# Mutations in a nanobody directed at DivIVA

A lone arginine, long and positively charged, stands beside a run of acidic and hydrophobic helical residues in this site on the target, the *Aeromicrobium* cell division protein DivIVA. All structures and binding outcomes described here are computed predictions rather than measurements.

Target sequence: MTTVPTPLFSMVRWREGYKAEEVDVFLAEVQRALAGRLPDHALAERIRSAVFTPVRLRPGYDMQQVDDHLDELHLLASQGHPRT

Starting nanobody: DVQLVESGGGLVQAGGSLRLSCAASGFTGGFPLMYWGRQAPGKGREWVSGILRSNGLTAYASSVKGRFTISRDNAKNTLYLQMNNLKPEDTALYYCARVRIGSRRGSTIYWGQGTQVTVSS

Structure prediction before any mutation:
């Protein structure tokens, strides 16, 4: 079973970032769902429509880094997890 | 204004090849994720292939894997779909899409008008 590694997101403080706890919970859910090999269009839609709480007077994840990772997960959900 | 214009469709015999193009205009940055989709008469939309801008990772629906090749020319803002060994079931309106995931402001999908591909037996 091939898994997609979650990158180490940079923390930001003096600009808006995503609430790290929400991102972590969502990505754990996505990782479990991506275990299947078949296309999962419902998962792809959940990834596209995900919304996270912005934070800025406390550390949060860099928004661009999270969004870039979601793009990759969306592509993989659309195809399924290929072995080859 | 963002525009996606597909071209390269047409009538082709089974076993033949076509190359589709999707020219993108009216944007100042690239979208990280681009797709080809298709819709056959009387059927829903079907995802066909995608390519990630950042590393060029490609993905294909099982129905086209090994026959279709997606590619992108970032300098020309153009997405391509090389379709080989075409079959009558490949007959559809083919369209490209750009996906922008933005989890603060919502995600946006931009769609082209499509180009018709008809494969005769």
């Amino acid at each position: 079973m091939t898994t997609v590694p979650t990158p180490l997101f940079s923390m930001v403080r003096w600009r808006e970032g995503y609430k790290a706890e929400e991102v972590d919970v969502f990505l754990a859910e996505v990782q479990r769902a991506l275990a299947g090999r078949l296309p999962d269009h419902a998962l792809a839609e959940r990834i596209r429509s995900a919304v996270f709480t912005p934070v800025r007077l406390r550390p949060g994840y860099d928004m661009q880094q999270v969004d870039d990772h979601l793009d990759e997960l969306h592509l993989l959900a659309s195809q399924g997890h290929p072995r080859t | 204004d963002v525009q996606l214009v597909e071209s390269g469709g047409g009538l082709v015999q089974a076993g033949g090849s076509l190359r589709l193009s999707c020219a993108a205009s009216g944007f100042t940055g690239g979208f990280p994720l681009m797709y080809w989709g298709r819709q056959a008469p009387g059927k829903g939309r079907e995802w066909v292939s995608g390519i990630l801008r950042s590393n060029g990772l490609t993905a294909y629906a099982s129905s086209v894997k090994g026959r279709f090749t997606i590619s992108r020319d970032n300098a020309k803002n153009t997405l391509y779909l090389q379709m080989n060994n075409l079959k009558p079931e490949d007959t559809a309106l083919y369209y490209c899409a750009r996906v922008r995931i933005g989890s603060r402001r919502g995600s946006t999908i931009y769609w082209g008008q499509g180009t018709q591909v008809t494969v005769s037996s």

Numbering is sequential along each chain and follows no antibody scheme. Mutated residues always belong to the nanobody, and their contact partners to the target.

## Design 1: p.Tyr35Trp and p.Leu57Gly

Tyr35 in CDR1 hydrogen-bonds to target His74 and Ser78, while Leu57 in CDR2 lies against Glu72 and Leu75. The double mutant is predicted to bind less tightly than the starting design, which is retained. It cannot be placed reliably, but losing both a hydroxyl and a hydrophobic contact may be responsible.

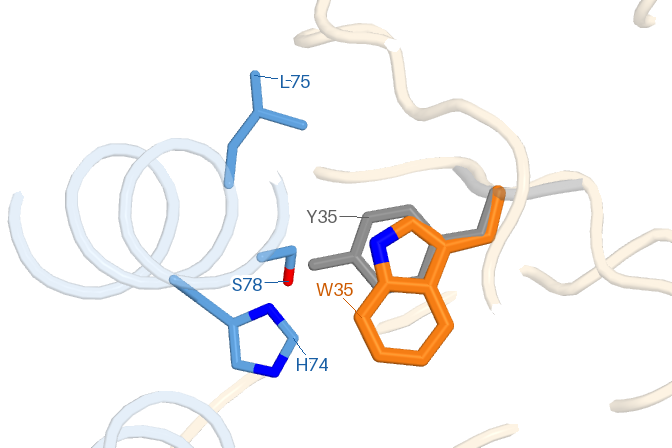
Mutation p.Tyr35Trp, overlaid on the earlier pose, with the old side chain gray, the new one orange and target His74, Leu75 and Ser78 blue. Throughout, dashed lines are the polar contacts of just the one model drawn; the text counts only contacts that most of the models share.

## Design 2: p.Ser107Trp

Ser107 in CDR3 rests on target Arg48 and hydrogen-bonds to its backbone. If this mutation goes ahead, the starting design is expected to remain the better binder. No dependable structure emerges; in this sequence, the indole may not repay the loss of serine's hydrogen bond.

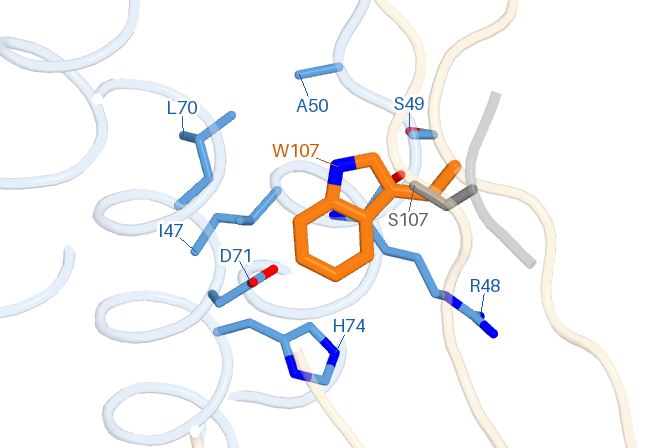
Mutation p.Ser107Trp near target Arg48, Ser49 and His74.

## Design 3: p.Leu52Trp and p.Ile101Trp

Leu52 in CDR2 touches target Asp71 and Glu72, and Ile101 in CDR3 sits among Arg48, Leu70, Asp71 and His74. Versus the starting design, this variant is predicted to be the weaker binder. Its placement is uncertain, though either tryptophan could crowd the helical surface.

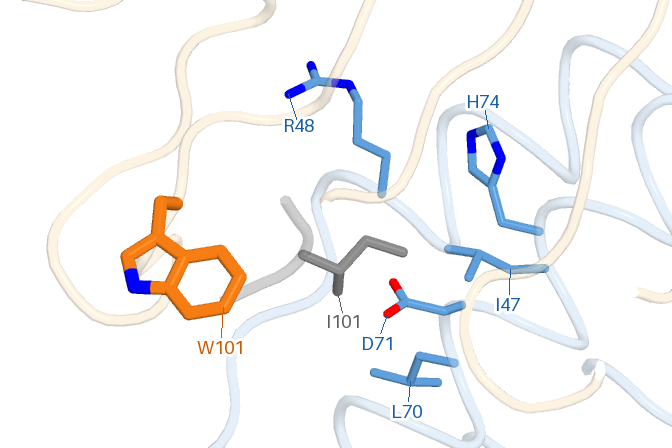
Mutation p.Ile101Trp, overlaid on the earlier pose, with target Arg48, Leu70, Asp71 and His74.

## Design 4: p.Gly102Ser

Gly102 in CDR3 only grazes target Tyr18 and Asp67. With serine, the modelled association is far stronger than in the starting design, and the mutation is kept.

Ser102 hydrogen-bonds to target Asp67. Its neighbours engage too: the Ile101 backbone bonds to Asp71, while Ser103 meets Val51 and bonds to the Phe52 backbone. Serine is less flexible than glycine, so it may steady the whole loop.

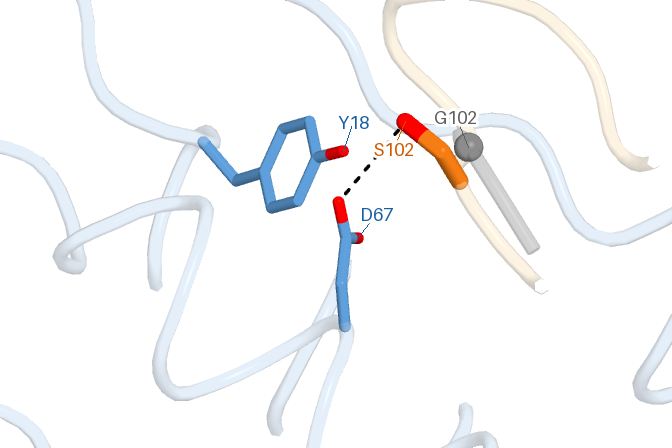
Mutation p.Gly102Ser beside target Tyr18 and Asp67.

## Design 5: p.Gly50Leu and p.Arg100Tyr

Gly50 in CDR2 and Arg100 in CDR3 make only marginal contact, with target Leu75 and Asp71 respectively. If tested, this pair should come out far behind the best design so far. No binding arrangement is well defined, and the original contacts do not explain so large a loss.

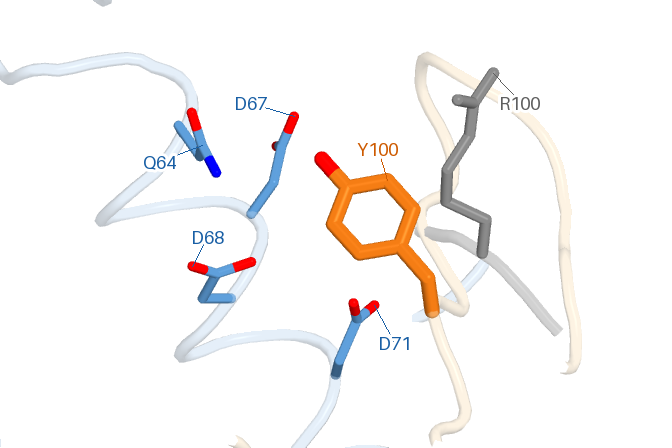
Mutation p.Arg100Tyr near target Gln64, Asp67, Asp68 and Asp71.

## Design 6: p.Ile101Asn

Ile101 lies against target Arg48, Leu70, Asp71 and His74. The asparagine variant is predicted to bind about as tightly as the best design so far, and is not adopted.

Asn101 merely brushes target Asp67, and the recently gained contacts of nanobody Ser102 and Ser103 disappear. Nanobody Arg100 appears to compensate, forming a salt bridge with Asp67, touching Arg48 and hydrogen-bonding to the Ile47 backbone.

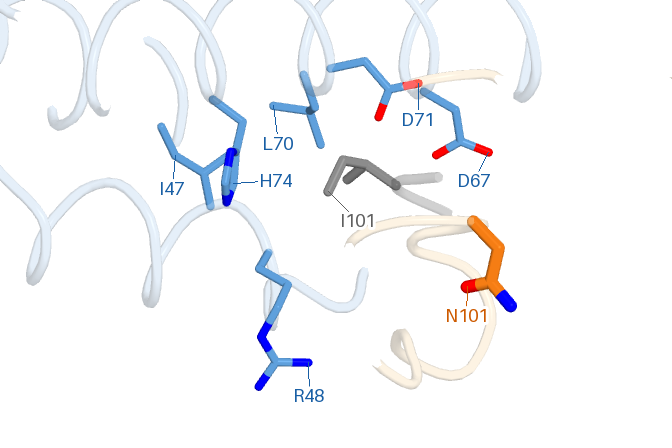
Mutation p.Ile101Asn among target Arg48, Asp67, Leu70 and His74.

## Design 7: p.Ser103Met and p.Arg104Val

In CDR3, Ser103 contacts target Tyr18, Val51 and Phe52, while Arg104 forms a salt bridge with Glu16 and touches Tyr18 and Met63. If both are replaced, the best design so far is expected to remain much the better binder. The geometry is unresolved, but methionine may be too long, and valine cannot pair with glutamate.

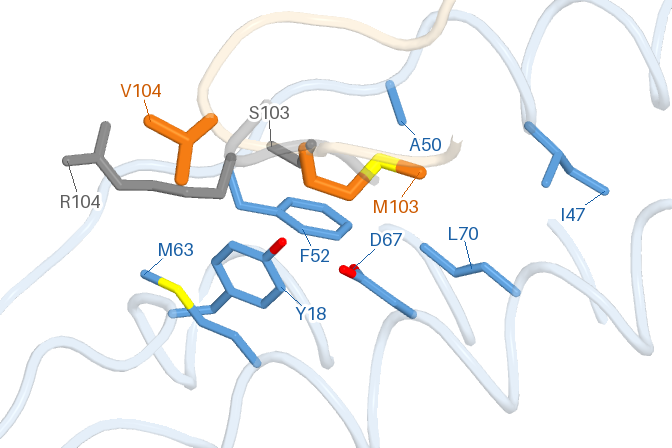
Mutations p.Ser103Met and p.Arg104Val near target Tyr18, Phe52 and Met63.

## Design 8: p.Ser102Gly and p.Ser103Ile

These serines hydrogen-bond to target Asp67 and the Phe52 backbone, respectively. Versus the best design so far, the variant is predicted to be a far weaker binder. It has no trustworthy placement; a looser loop, a bulky branched side chain or both could be at fault.

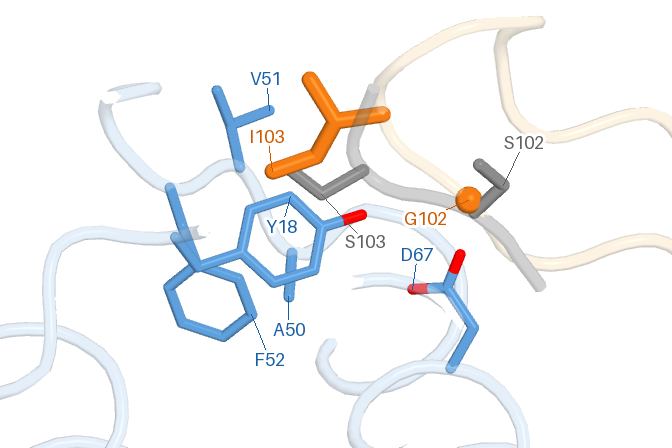
Mutations p.Ser102Gly and p.Ser103Ile near target Tyr18, Val51, Phe52 and Asp67.

## Design 9: p.Leu33Ile and p.Ser103Ala

Leu33 in CDR1 touches target Asp71, His74 and Leu75, while Ser103 sits by Tyr18, Val51 and Phe52. In this variant, computed binding is stronger than in the best design so far, and both mutations are kept.

Ala103 nestles against target Tyr18, Val51 and Phe52, and its backbone hydrogen-bonds to Tyr18, Asp67 and the Phe52 backbone. Ile33 retains only Asp71, and nanobody Tyr35 loses His74 and Leu75. The smaller alanine may let the main chain approach more closely, although neither mutation is tested alone.

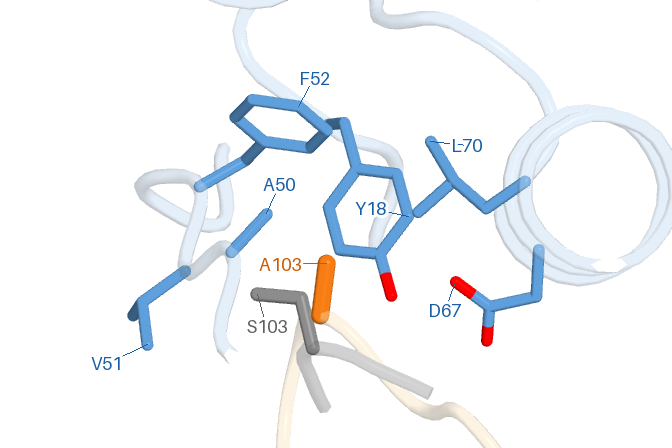
Mutation p.Ser103Ala among target Tyr18, Val51, Phe52 and Asp67.

## Design 10: p.Met34Leu and p.Ser107Trp

Met34 in CDR1 has no persistent partner, whereas Ser107 hydrogen-bonds to target Arg48. If tested, this pair should come out ahead of the best design so far, so both mutations are carried forward.

Trp107 lies across target Arg48 and Ser49, and Leu34 stays off the interface. Nanobody Tyr35 gains hydrogen bonds to Arg48 and His74, and framework Trp47 trades Gln79 for His41. An indole suits the flat, charged end of arginine, yet the same mutation fares worse in design 2. Its value may therefore depend on Leu34 or on the intervening mutations.

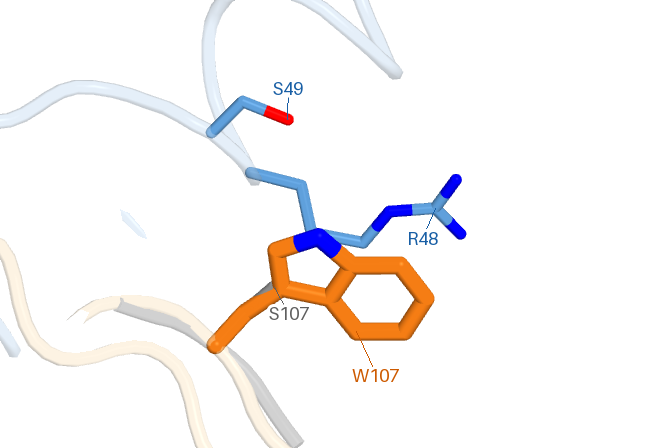
Mutation p.Ser107Trp beside target Arg48 and Ser49.

## Design 11: p.Arg104Lys and p.Trp107Ile

Arg104 pairs with target Glu16 and touches Tyr18, Pro54 and Met63; Trp107 covers Arg48 and Ser49. The variant is predicted to bind less tightly than the best design so far. Lys104 keeps the salt bridge but loses Pro54, Ile107 reaches only Arg48, and nanobody Tyr35 loses its bond to Arg48. Reduced packing is a plausible cause.

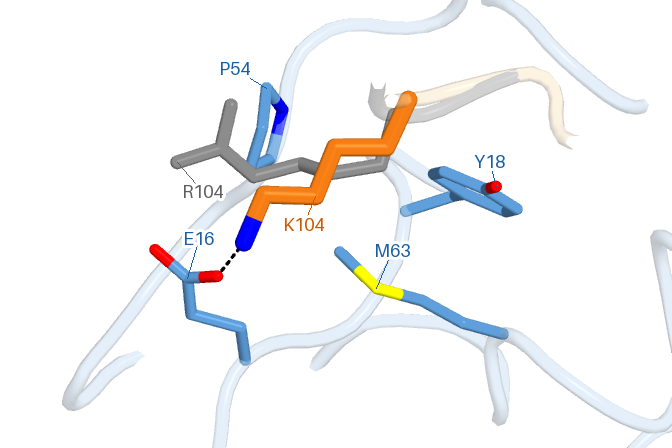
Mutation p.Arg104Lys with target Glu16, Tyr18, Pro54 and Met63.

## Design 12: p.Ser102Gly

By now, Ser102 only skims target Tyr18, Ala50 and Asp67. If it reverts to glycine, the best design so far is expected to remain the better binder by a wide margin. Gly102 makes the same faint contacts, so these do not explain the loss. Elsewhere, nanobody Tyr35 loses Arg48 and Leu57 loses Leu76, consistent with serine acting through the shape and seating of the loop.

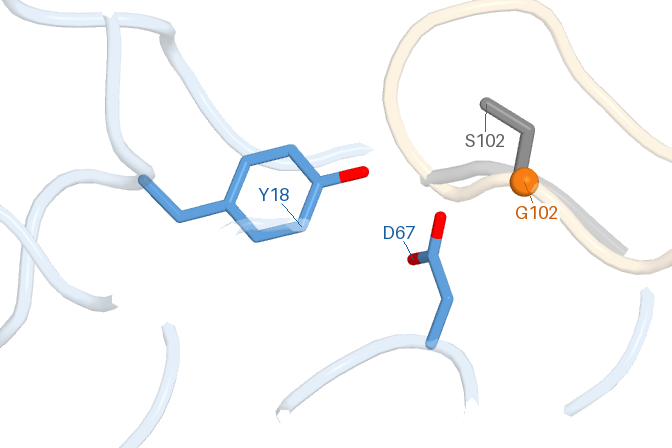
Mutation p.Ser102Gly beside target Tyr18 and Asp67.

## Design 13: p.Arg104Lys

Arg104, the partner of target Glu16, now changes alone. Versus the best design so far, the variant is predicted to be a roughly equal binder, and arginine stays. Lys104 preserves the salt bridge and the contacts with Tyr18, Pro54 and Met63. A long cationic side chain apparently suffices, which points to p.Trp107Ile as the likely liability in design 11.

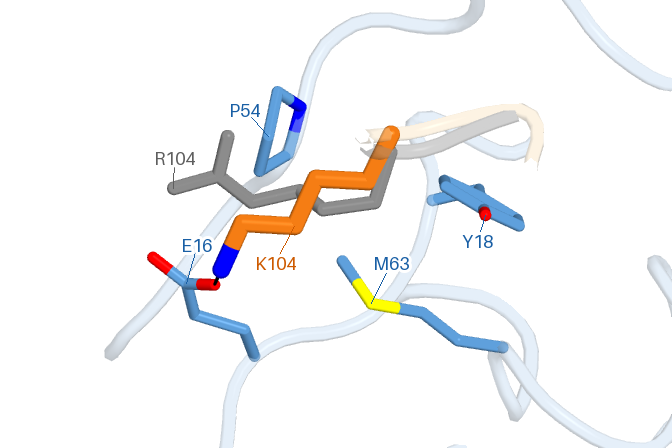
Mutation p.Arg104Lys among target Glu16, Tyr18, Pro54 and Met63.

## Design 14: p.Pro32Lys and p.Ala103Leu

Pro32 in CDR1 rests on target Asp71, and Ala103 fits against Tyr18, Val51 and Phe52. In this variant, modelled binding is far weaker than in the best design so far. No reliable complex emerges. Leucine may overfill the space around alanine, though losing proline's rigidity could also matter.

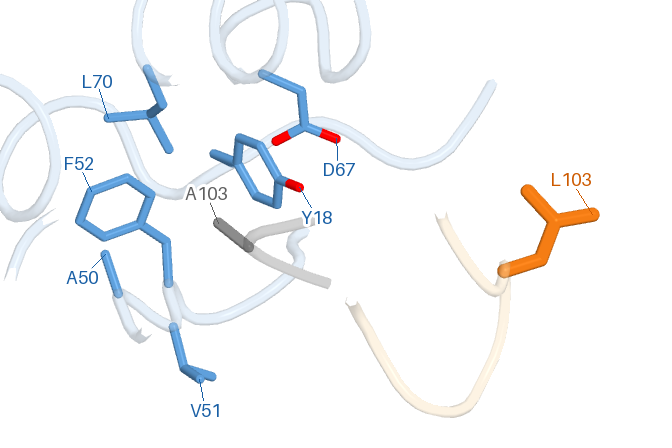
Mutation p.Ala103Leu, overlaid on the earlier pose, with target Tyr18, Val51 and Phe52.

## Design 15: p.Ser102Gly and p.Trp107Ser

Ser102 lightly contacts target Tyr18, Ala50 and Asp67, while Trp107 spans Arg48 and Ser49. If tested, this double reversion should come out far behind the best design so far. Ser107 scarcely reaches Arg48, and nanobody Tyr35 loses its bonds to Arg48 and His74. Given design 12, glycine alone could account for much of the decline.

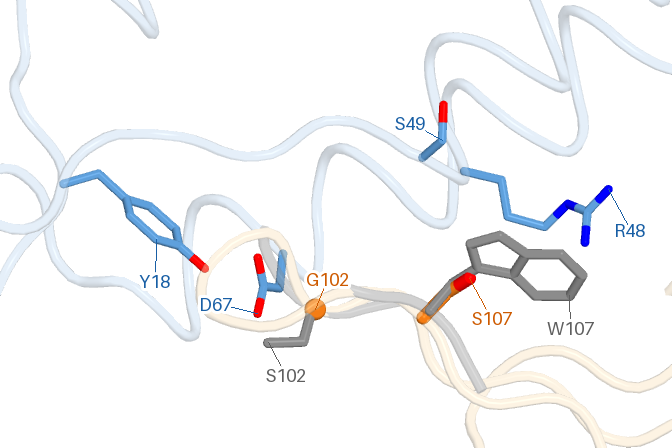
Mutations p.Ser102Gly and p.Trp107Ser with target Tyr18, Arg48, Ser49 and Asp67.

## Design 16: p.Ala103Ser and p.Trp107Ser

Ala103 bonds through its backbone to target Tyr18, Phe52 and Asp67, and Trp107 lies over Arg48 and Ser49. The variant is predicted to bind much less tightly than the best design so far. Ser103 and Ser107 hydrogen-bond to the Phe52 and Arg48 backbones respectively, but packing against Phe52 and Ser49 is lost, as is the bond from position 103 to Asp67. Hydroxyls, which must shed water to bind, seem a poor exchange for that close fit.

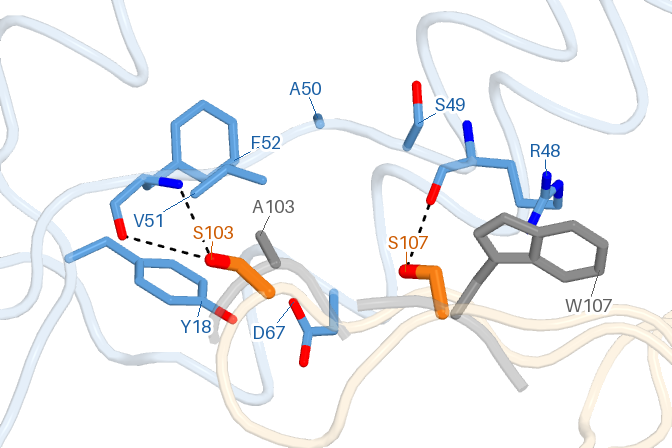
Mutations p.Ala103Ser and p.Trp107Ser with target Tyr18, Arg48, Ser49 and Phe52.

## What the target wants from a binder

The best design overall is design 10, which carries p.Leu33Ile, p.Met34Leu, p.Gly102Ser, p.Ser103Ala and p.Ser107Trp. Its interface is modelled with confidence, and it is predicted to bind far better than the starting nanobody.

Final sequence: DVQLVESGGGLVQAGGSLRLSCAASGFTGGFPILYWGRQAPGKGREWVSGILRSNGLTAYASSVKGRFTISRDNAKNTLYLQMNNLKPEDTALYYCARVRISARRGWTIYWGQGTQVTVSS

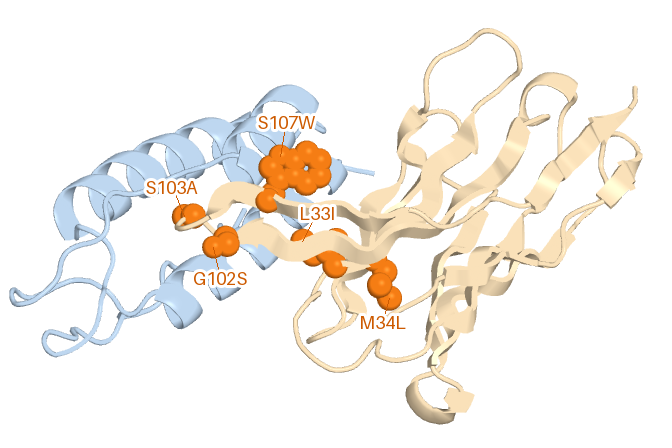
The final complex, with the target pale blue, the nanobody pale orange and the mutated side chains as orange spheres.

The predictions favor an interface led by CDR3. They prefer serine to glycine at 102, probably for loop shape, and a small alanine at 103, whose backbone engages target Tyr18, Phe52 and Asp67. Position 104 takes arginine or lysine opposite target Glu16, and in this setting 107 is best as tryptophan over target Arg48. Position 101 accepts isoleucine or asparagine. Nanobody Ile33, Tyr35, Trp47, Leu52 and Leu57 add packing and hydrogen bonds along the target helix from Asp71 to Ser78.

The clearest thing to avoid is glycine at 102. The predictions also disfavor bulk at 103, loss of charge at 104, a smaller replacement for Trp107, and larger residues at 35, 50, 52 or 101, although these warnings rest on paired mutations.